# Minibinder variants against the arginine repressor

The target is the arginine repressor from Pseudomonadota.

Target sequence: MDDKLDLLDDLRQLLLEGKVTRQEDICIALQTKGHHVNQSKISRLIHKLNAIKSKNELGQIVYRLAREPAPPTTSSQLSSLVIDVVANETTIIVNTSPGAAQLVARVLDYNKNNIQILGTIAGDDSIFIAPLSIKEIDKSLRQIKKLLFY

Starting binder: SELEILIALHDWALGFYERTDREAEAIRRNMKAGGYTEAADRRHRSARQILKFIRELMAYLLREIAKAAQ

Folding the sequences together gives this model.
Amino acid sequence: MDDKLDLLDDLRQLLLEGKVTRQEDICIALQTKGHHVNQSKISRLIHKLNAIKSKNELGQIVYRLAREPAPPTTSSQLSSLVIDVVANETTIIVNTSPGAAQLVARVLDYNKNNIQILGTIAGDDSIFIAPLSIKEIDKSLRQIKKLLFY
Amino acid sequence: SELEILIALHDWALGFYERTDREAEAIRRNMKAGGYTEAADRRHRSARQILKFIRELMAYLLREIAKAAQ
Repeated sequence: MDDKLDLLDDLRQLLLEGKVTRQEDICIALQTKGHHVNQSKISRLIHKLNAIKSKNELGQIVYRLAREPAPPTTSSQLSSLVIDVVANETTIIVNTSPGAAQLVARVLDYNKNNIQILGTIAGDDSIFIAPLSIKEIDKSLRQIKKLLFY
Repeated sequence: SELEILIALHDWALGFYERTDREAEAIRRNMKAGGYTEAADRRHRSARQILKFIRELMAYLLREIAKAAQ
């Protein structure tokens, strides 16, 4: 039942990459991924997504998305990757779904000043977080939970 | 600069997407070829969730890049 959503997601990903210059190439790429689409359907989807042509860094005219999606940082999708957030006196640990730690840590590092941390070290499913100050680690913990869950 | 940070994060996210997509496909192929385990299935499902989030993150970052470039 998710085939249409998978098609739209794959099309969005192609447009986000910004490497495709022709609709025929988009159609071929999606067919290679297993979608049953033709150029007529791709043309309608591109217009529905309000994709535009623009110039990339190499000077090539490529298809890109014009419409901005909602910010993902407070979405249920991020929280669904996090199992829990715990701390002792000096260190905050985030446990994640398998393989998600590096992604979650990257989001944390992007927001480091807002959540008052020095940085992160991520494995496969756990993240060690150095708080900005151990004297205010509870503040960092609250801000991390706010970012990840709300 | 903020623009440079956004571009670097987007480039990282794209690379992470590509690696995760390759891993998910390898797991799927191996399970189909008789290598099914519950651990492999859990990892494949986690990879699918990761890819869904990364697609949204990359779309968000392109929006922020466009705003910062104005």

Every structure and binding outcome here comes from prediction rather than measurement.

## Helix 1 and the area around target L103

The starting binder is the initial reference, and the first mutation is Y17->W, at a helix 1 tyrosine with no consistent target contact. The variant ranks about the same. The binder shifts, but tryptophan finds no lasting partner either, and Y17 stays.

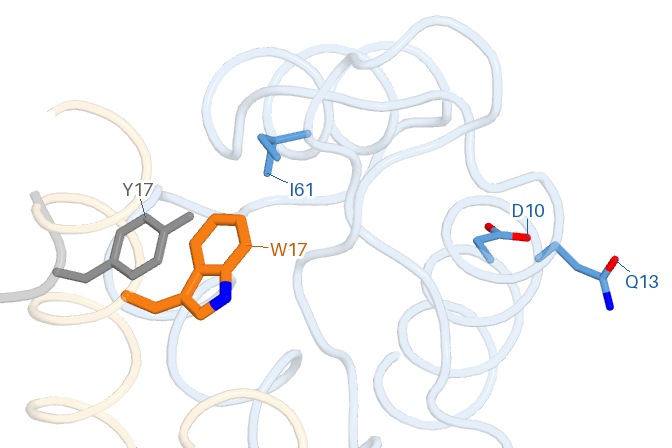
Y17->W with target D10, Q13 and I61, showing the old side chain in gray, the new one in orange and target residues in blue. Each close-up shows one of several predicted models, with close polar atoms joined by dashes; the description keeps to bonds found in a majority of the models.

F16->Q replaces a ring that rests against target L103. Predicted affinity is lower, and the binder can no longer be placed reliably. A polar amide is probably a poor substitute for an aromatic face against leucine, so F16 is kept.

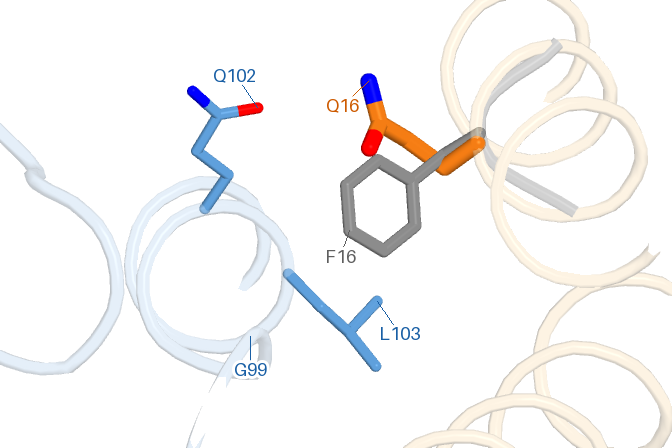
F16->Q overlaid on the reference pose, with target G99, Q102 and L103.

## The target's loops and the binder's periphery

R63->E reverses the charge of a helix 2 residue lying against target E68. Computed binding is essentially unchanged, and the reference stands. The binder moves and the contact disappears, suggesting that it contributes little.

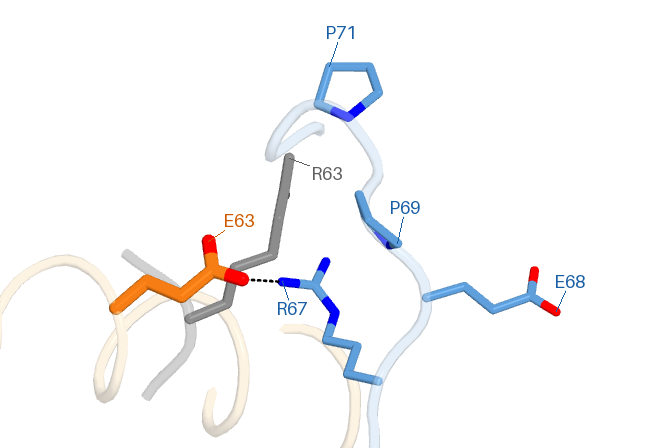
R63->E with target R67, E68, P69 and P71.

I50->L reshapes the helix 2 side chain that meets target G99 and A100. The calculation disfavors it and gives no dependable arrangement of the complex. Leucine branches farther from the backbone than isoleucine, which may fit poorly against these small residues. I50 stays.

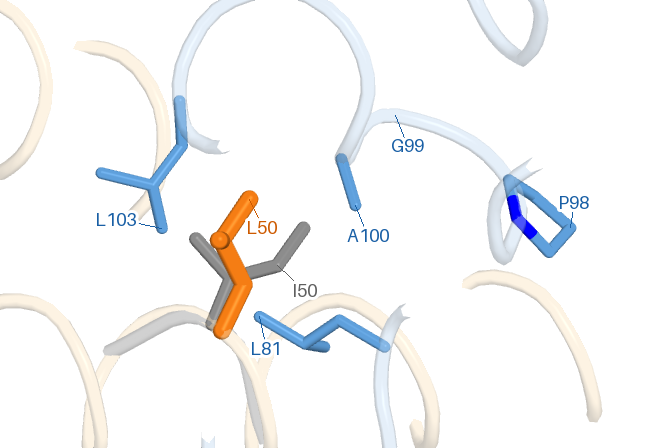
I50->L overlaid on the reference pose, with target L81, P98, G99, A100 and L103.

R63->P puts proline in place of the arginine beside target E68. The ranking hardly moves, and the mutation is not kept. Again the binder shifts and loses the contact. Proline usually disrupts helices, but may be tolerated this near the chain's end.

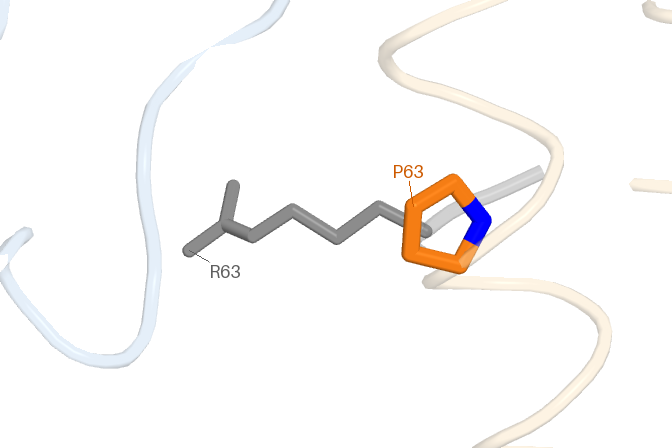
R63->P, with the reference binder superimposed on the new pose.

E18->D shortens a helix 1 acid that has no regular partner on the target. Predicted affinity is similar, so E18 remains. Aspartate also finds no partner, while the binder repositions and its F53 and L57 lose touch with target P72, apparently at little cost.

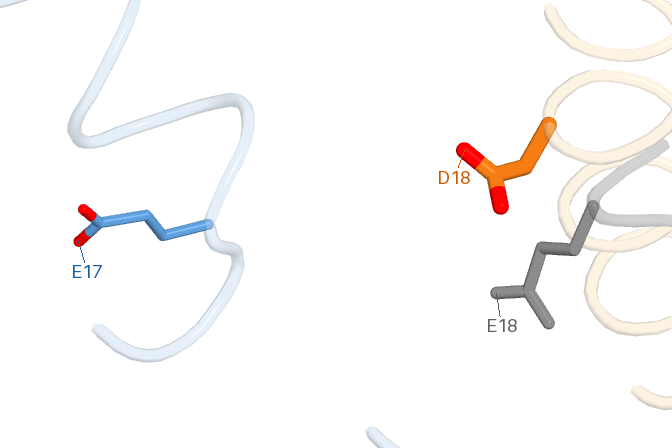
Binder mutation E18->D with target E17.

## Around target Y110, D124 and L81

I5->R exchanges a helix 1 isoleucine touching target Y110 for a long, charged side chain. Predicted affinity is far higher, and this variant becomes the reference. R5 still lies against Y110 and adds a hydrogen bond to its backbone, while binder E2 gains a hydrogen bond to the same tyrosine. Arginine likely suits the site because its aliphatic stem preserves packing while its tip donates a bond that isoleucine cannot.

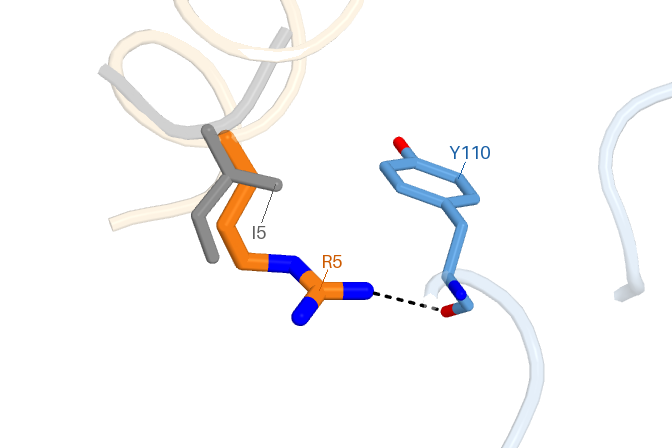
I5->R beside target Y110, with the earlier binder superimposed on the new pose.

R43->N alters the helix 2 arginine that forms a salt bridge with target D124. Computed binding goes down sharply, and R43 is retained. Asparagine only grazes target P98, the binder shifts, and its I50 loses contact with target L81. The short, neutral amide presumably lacks both the reach and the charge to pair with D124.

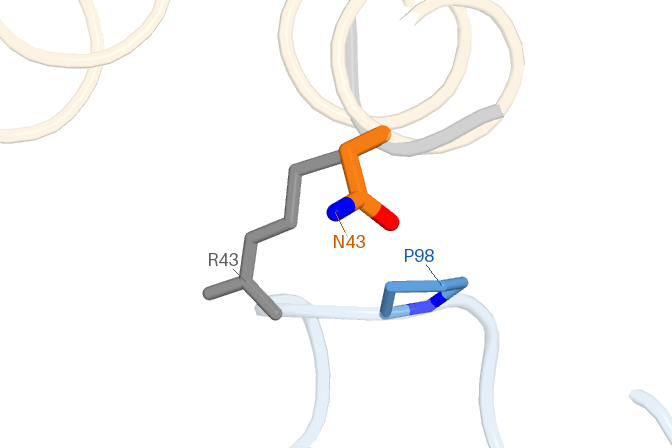
R43->N near target P98, with the reference binder superimposed on the new pose.

F53->V shrinks a helix 2 residue that contacts target Q77, L78, L81, L103 and V107. It is predicted to improve binding and is carried forward. Valine keeps the contacts with Q77, L78 and L81. As the binder resettles, its Q49 hydrogen bonds to target S80 and meets L81, while its Y60 leaves target P71. The smaller side chain may let the helix sit more favorably on this patch.

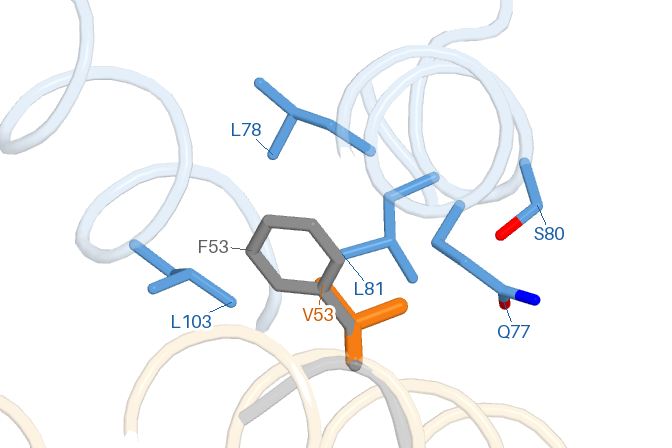
F53->V with target Q77, L78, S80, L81 and L103, with the earlier binder superimposed on the new pose.

E2->P replaces the glutamate that hydrogen bonds to target Y110. The calculation has no real preference, so E2 stays. Proline makes no persistent contact, which suggests that the gain from I5->R owes more to the arginine itself than to the accompanying E2 bond.

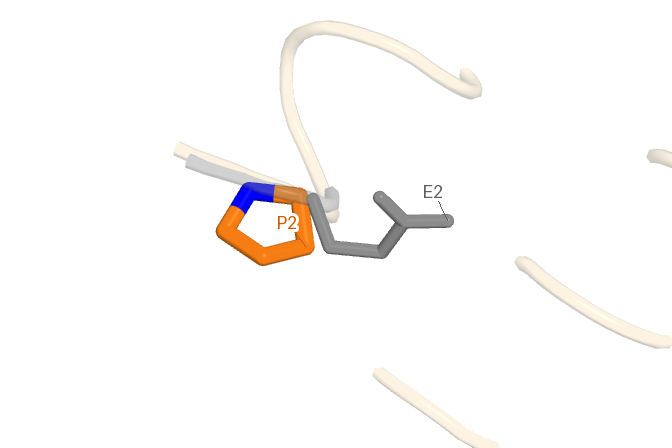
E2->P, with the reference binder superimposed on the new pose.

R43->L puts a hydrophobic residue where arginine touches target P98 and pairs with D124. This variant ranks far worse and is dropped. The binder moves, leaving leucine in only glancing contact with P98. Nonpolar bulk apparently cannot make up for the salt bridge.

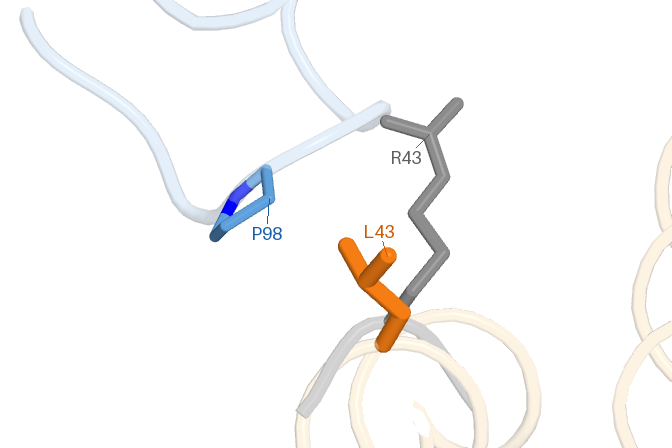
R43->L near target P98, with the reference binder superimposed on the new pose.

## Both helices along target P98 to Y110

R5->I + W12->M changes two helix 1 residues: R5 bonds to the backbone of target Y110, and W12 lies across target Q102, L103 and R106. The pair is strongly disfavored by the calculation, and neither mutation is kept. No trustworthy binding geometry emerges. Losing both the hydrogen bond and the broad indole surface is a plausible cause, but this variant cannot apportion the damage.

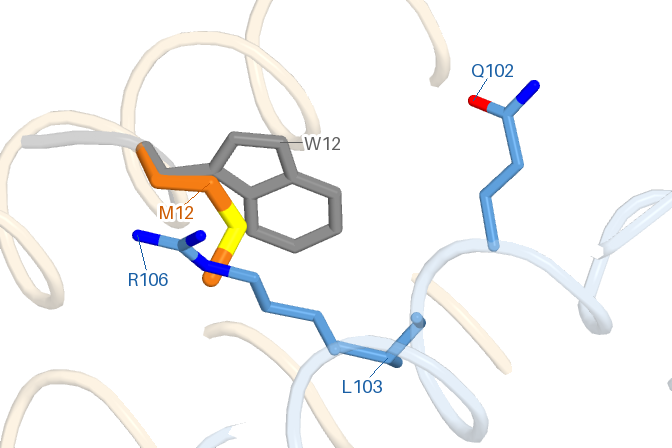
W12->M overlaid on the reference pose, with target Q102, L103 and R106.

A47->L + I50->V enlarges a helix 2 alanine with no stable contact and trims the isoleucine touching target L81, G99 and A100. Computed binding goes up, and both mutations enter the reference. In the shifted complex, L47 brushes target P98 and G99, while V50 rests on A100. Valine keeps isoleucine's branching near the backbone with less bulk, which may suit this spot. Still, the contacts do not clearly explain the gain, and neither mutation can be credited alone.

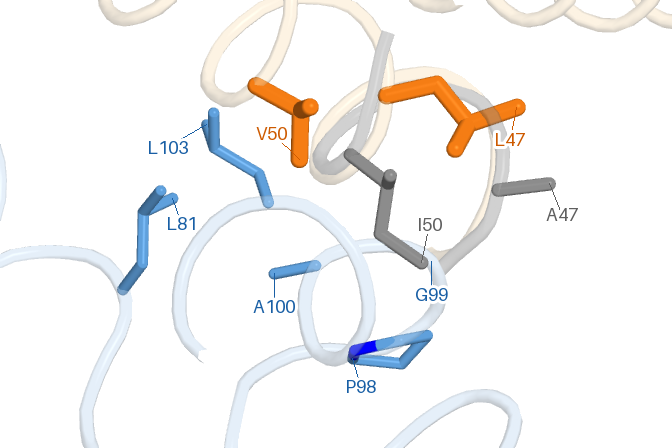
A47->L + I50->V with target L81, P98, G99, A100 and L103.

R43->T substitutes a small polar residue for the partner of target D124. It is predicted to impair binding, so arginine remains. Threonine scarcely reaches target P98, the binder shifts, and its V53 separates from target L78. As with asparagine and leucine, the missing charge pair is the likely cause.

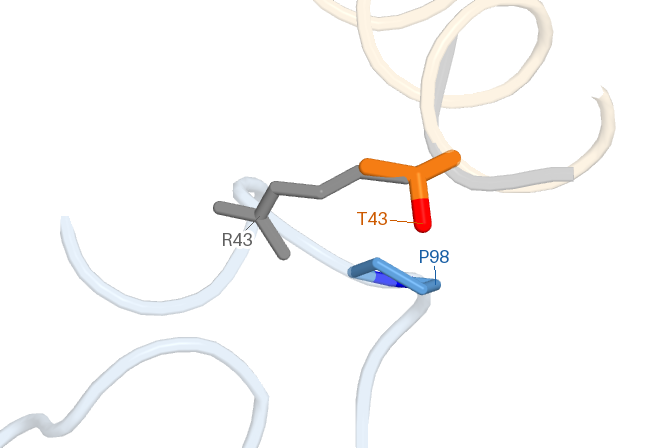
R43->T near target P98, with the reference binder superimposed on the new pose.

W12->Y places a smaller aromatic where tryptophan spans target Q102, L103 and R106. The variant ranks worse and is set aside. Tyrosine holds only R106, and binder Q49 and V53 lose their respective contacts with target L81 and L103. A single ring seems too small to cover this surface.

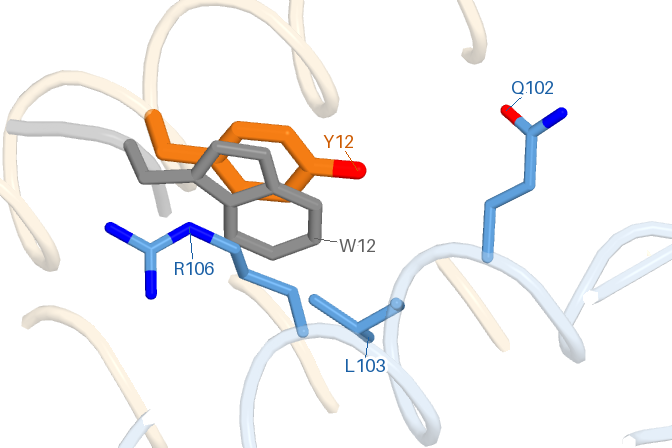
W12->Y with target Q102, L103 and R106.

L9->F + R63->E changes a helix 1 leucine against target R106 and Y110, along with the arginine now lying beside target E68, P69 and A70. Predicted affinity stays level, and the reference is unchanged. F9 additionally reaches target V107, while E63 retains only P69. The binder shifts, its Y60 meeting target P72 and its E56 leaving target Q77. These gains and losses may be minor or may cancel.

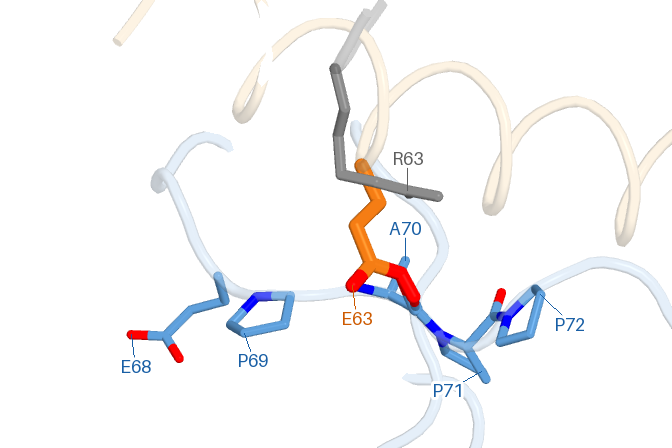
R63->E with target E68, P69, A70, P71 and P72.

A13->V adds bulk at a helix 1 position with no sustained target contact. It ranks alongside the reference and is not adopted. Valine reaches target L103, but the binder moves, its V53 losing L103 and its Q49 no longer resting on target L81. The new contact appears to be traded for existing ones.

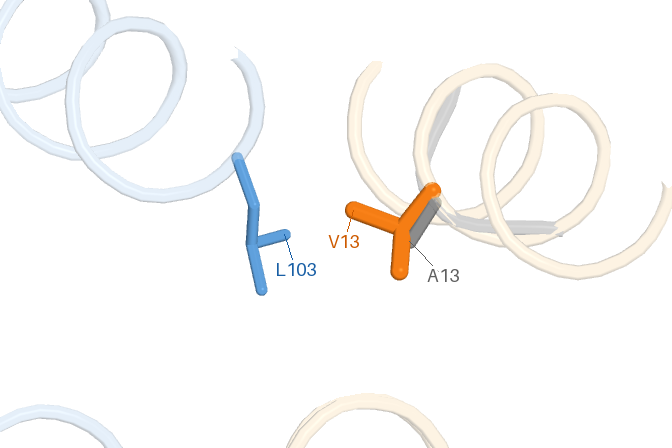
A13->V beside target L103, with the reference binder superimposed on the new pose.

## The interface as a whole

The best design carries I5->R + A47->L + I50->V + F53->V and ranks far better than the start.

Final sequence: SELERLIALHDWALGFYERTDREAEAIRRNMKAGGYTEAADRRHRSLRQVLKVIRELMAYLLREIAKAAQ

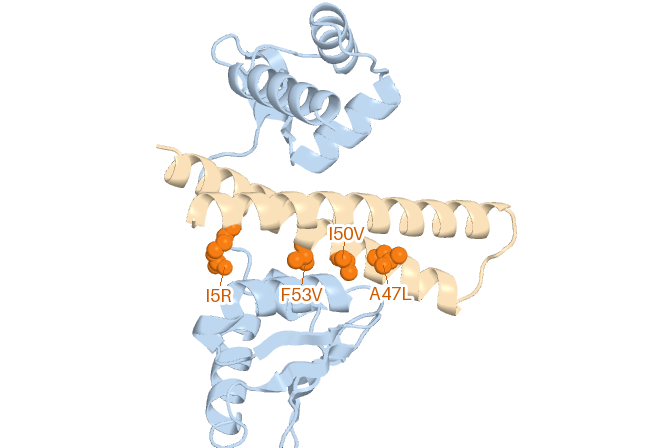
The final complex, with the target in pale blue, the binder in pale orange and side chains that differ from the start as orange spheres.

On binder helix 1, the predictions favor arginine at position 5, where it both lies against target Y110 and bonds to its backbone. They also favor broad aromatic surfaces, W12 and F16, over target Q102 and L103, with W12 extending to R106.

On helix 2, they favor R43 paired with target D124 and a compact hydrophobic residue at position 53, against target L78 and L81. Valine at 50, facing target A100, is favored together with leucine at 47. Binder positions 2, 9, 13, 17, 18 and 63 tolerate the mutations tried, although Y17 and E18 contact target K48 in the final model and are varied only in a background lacking those contacts.

The calculations argue against neutral replacements for R43, smaller side chains at 12, glutamine at 16 and leucine at 50.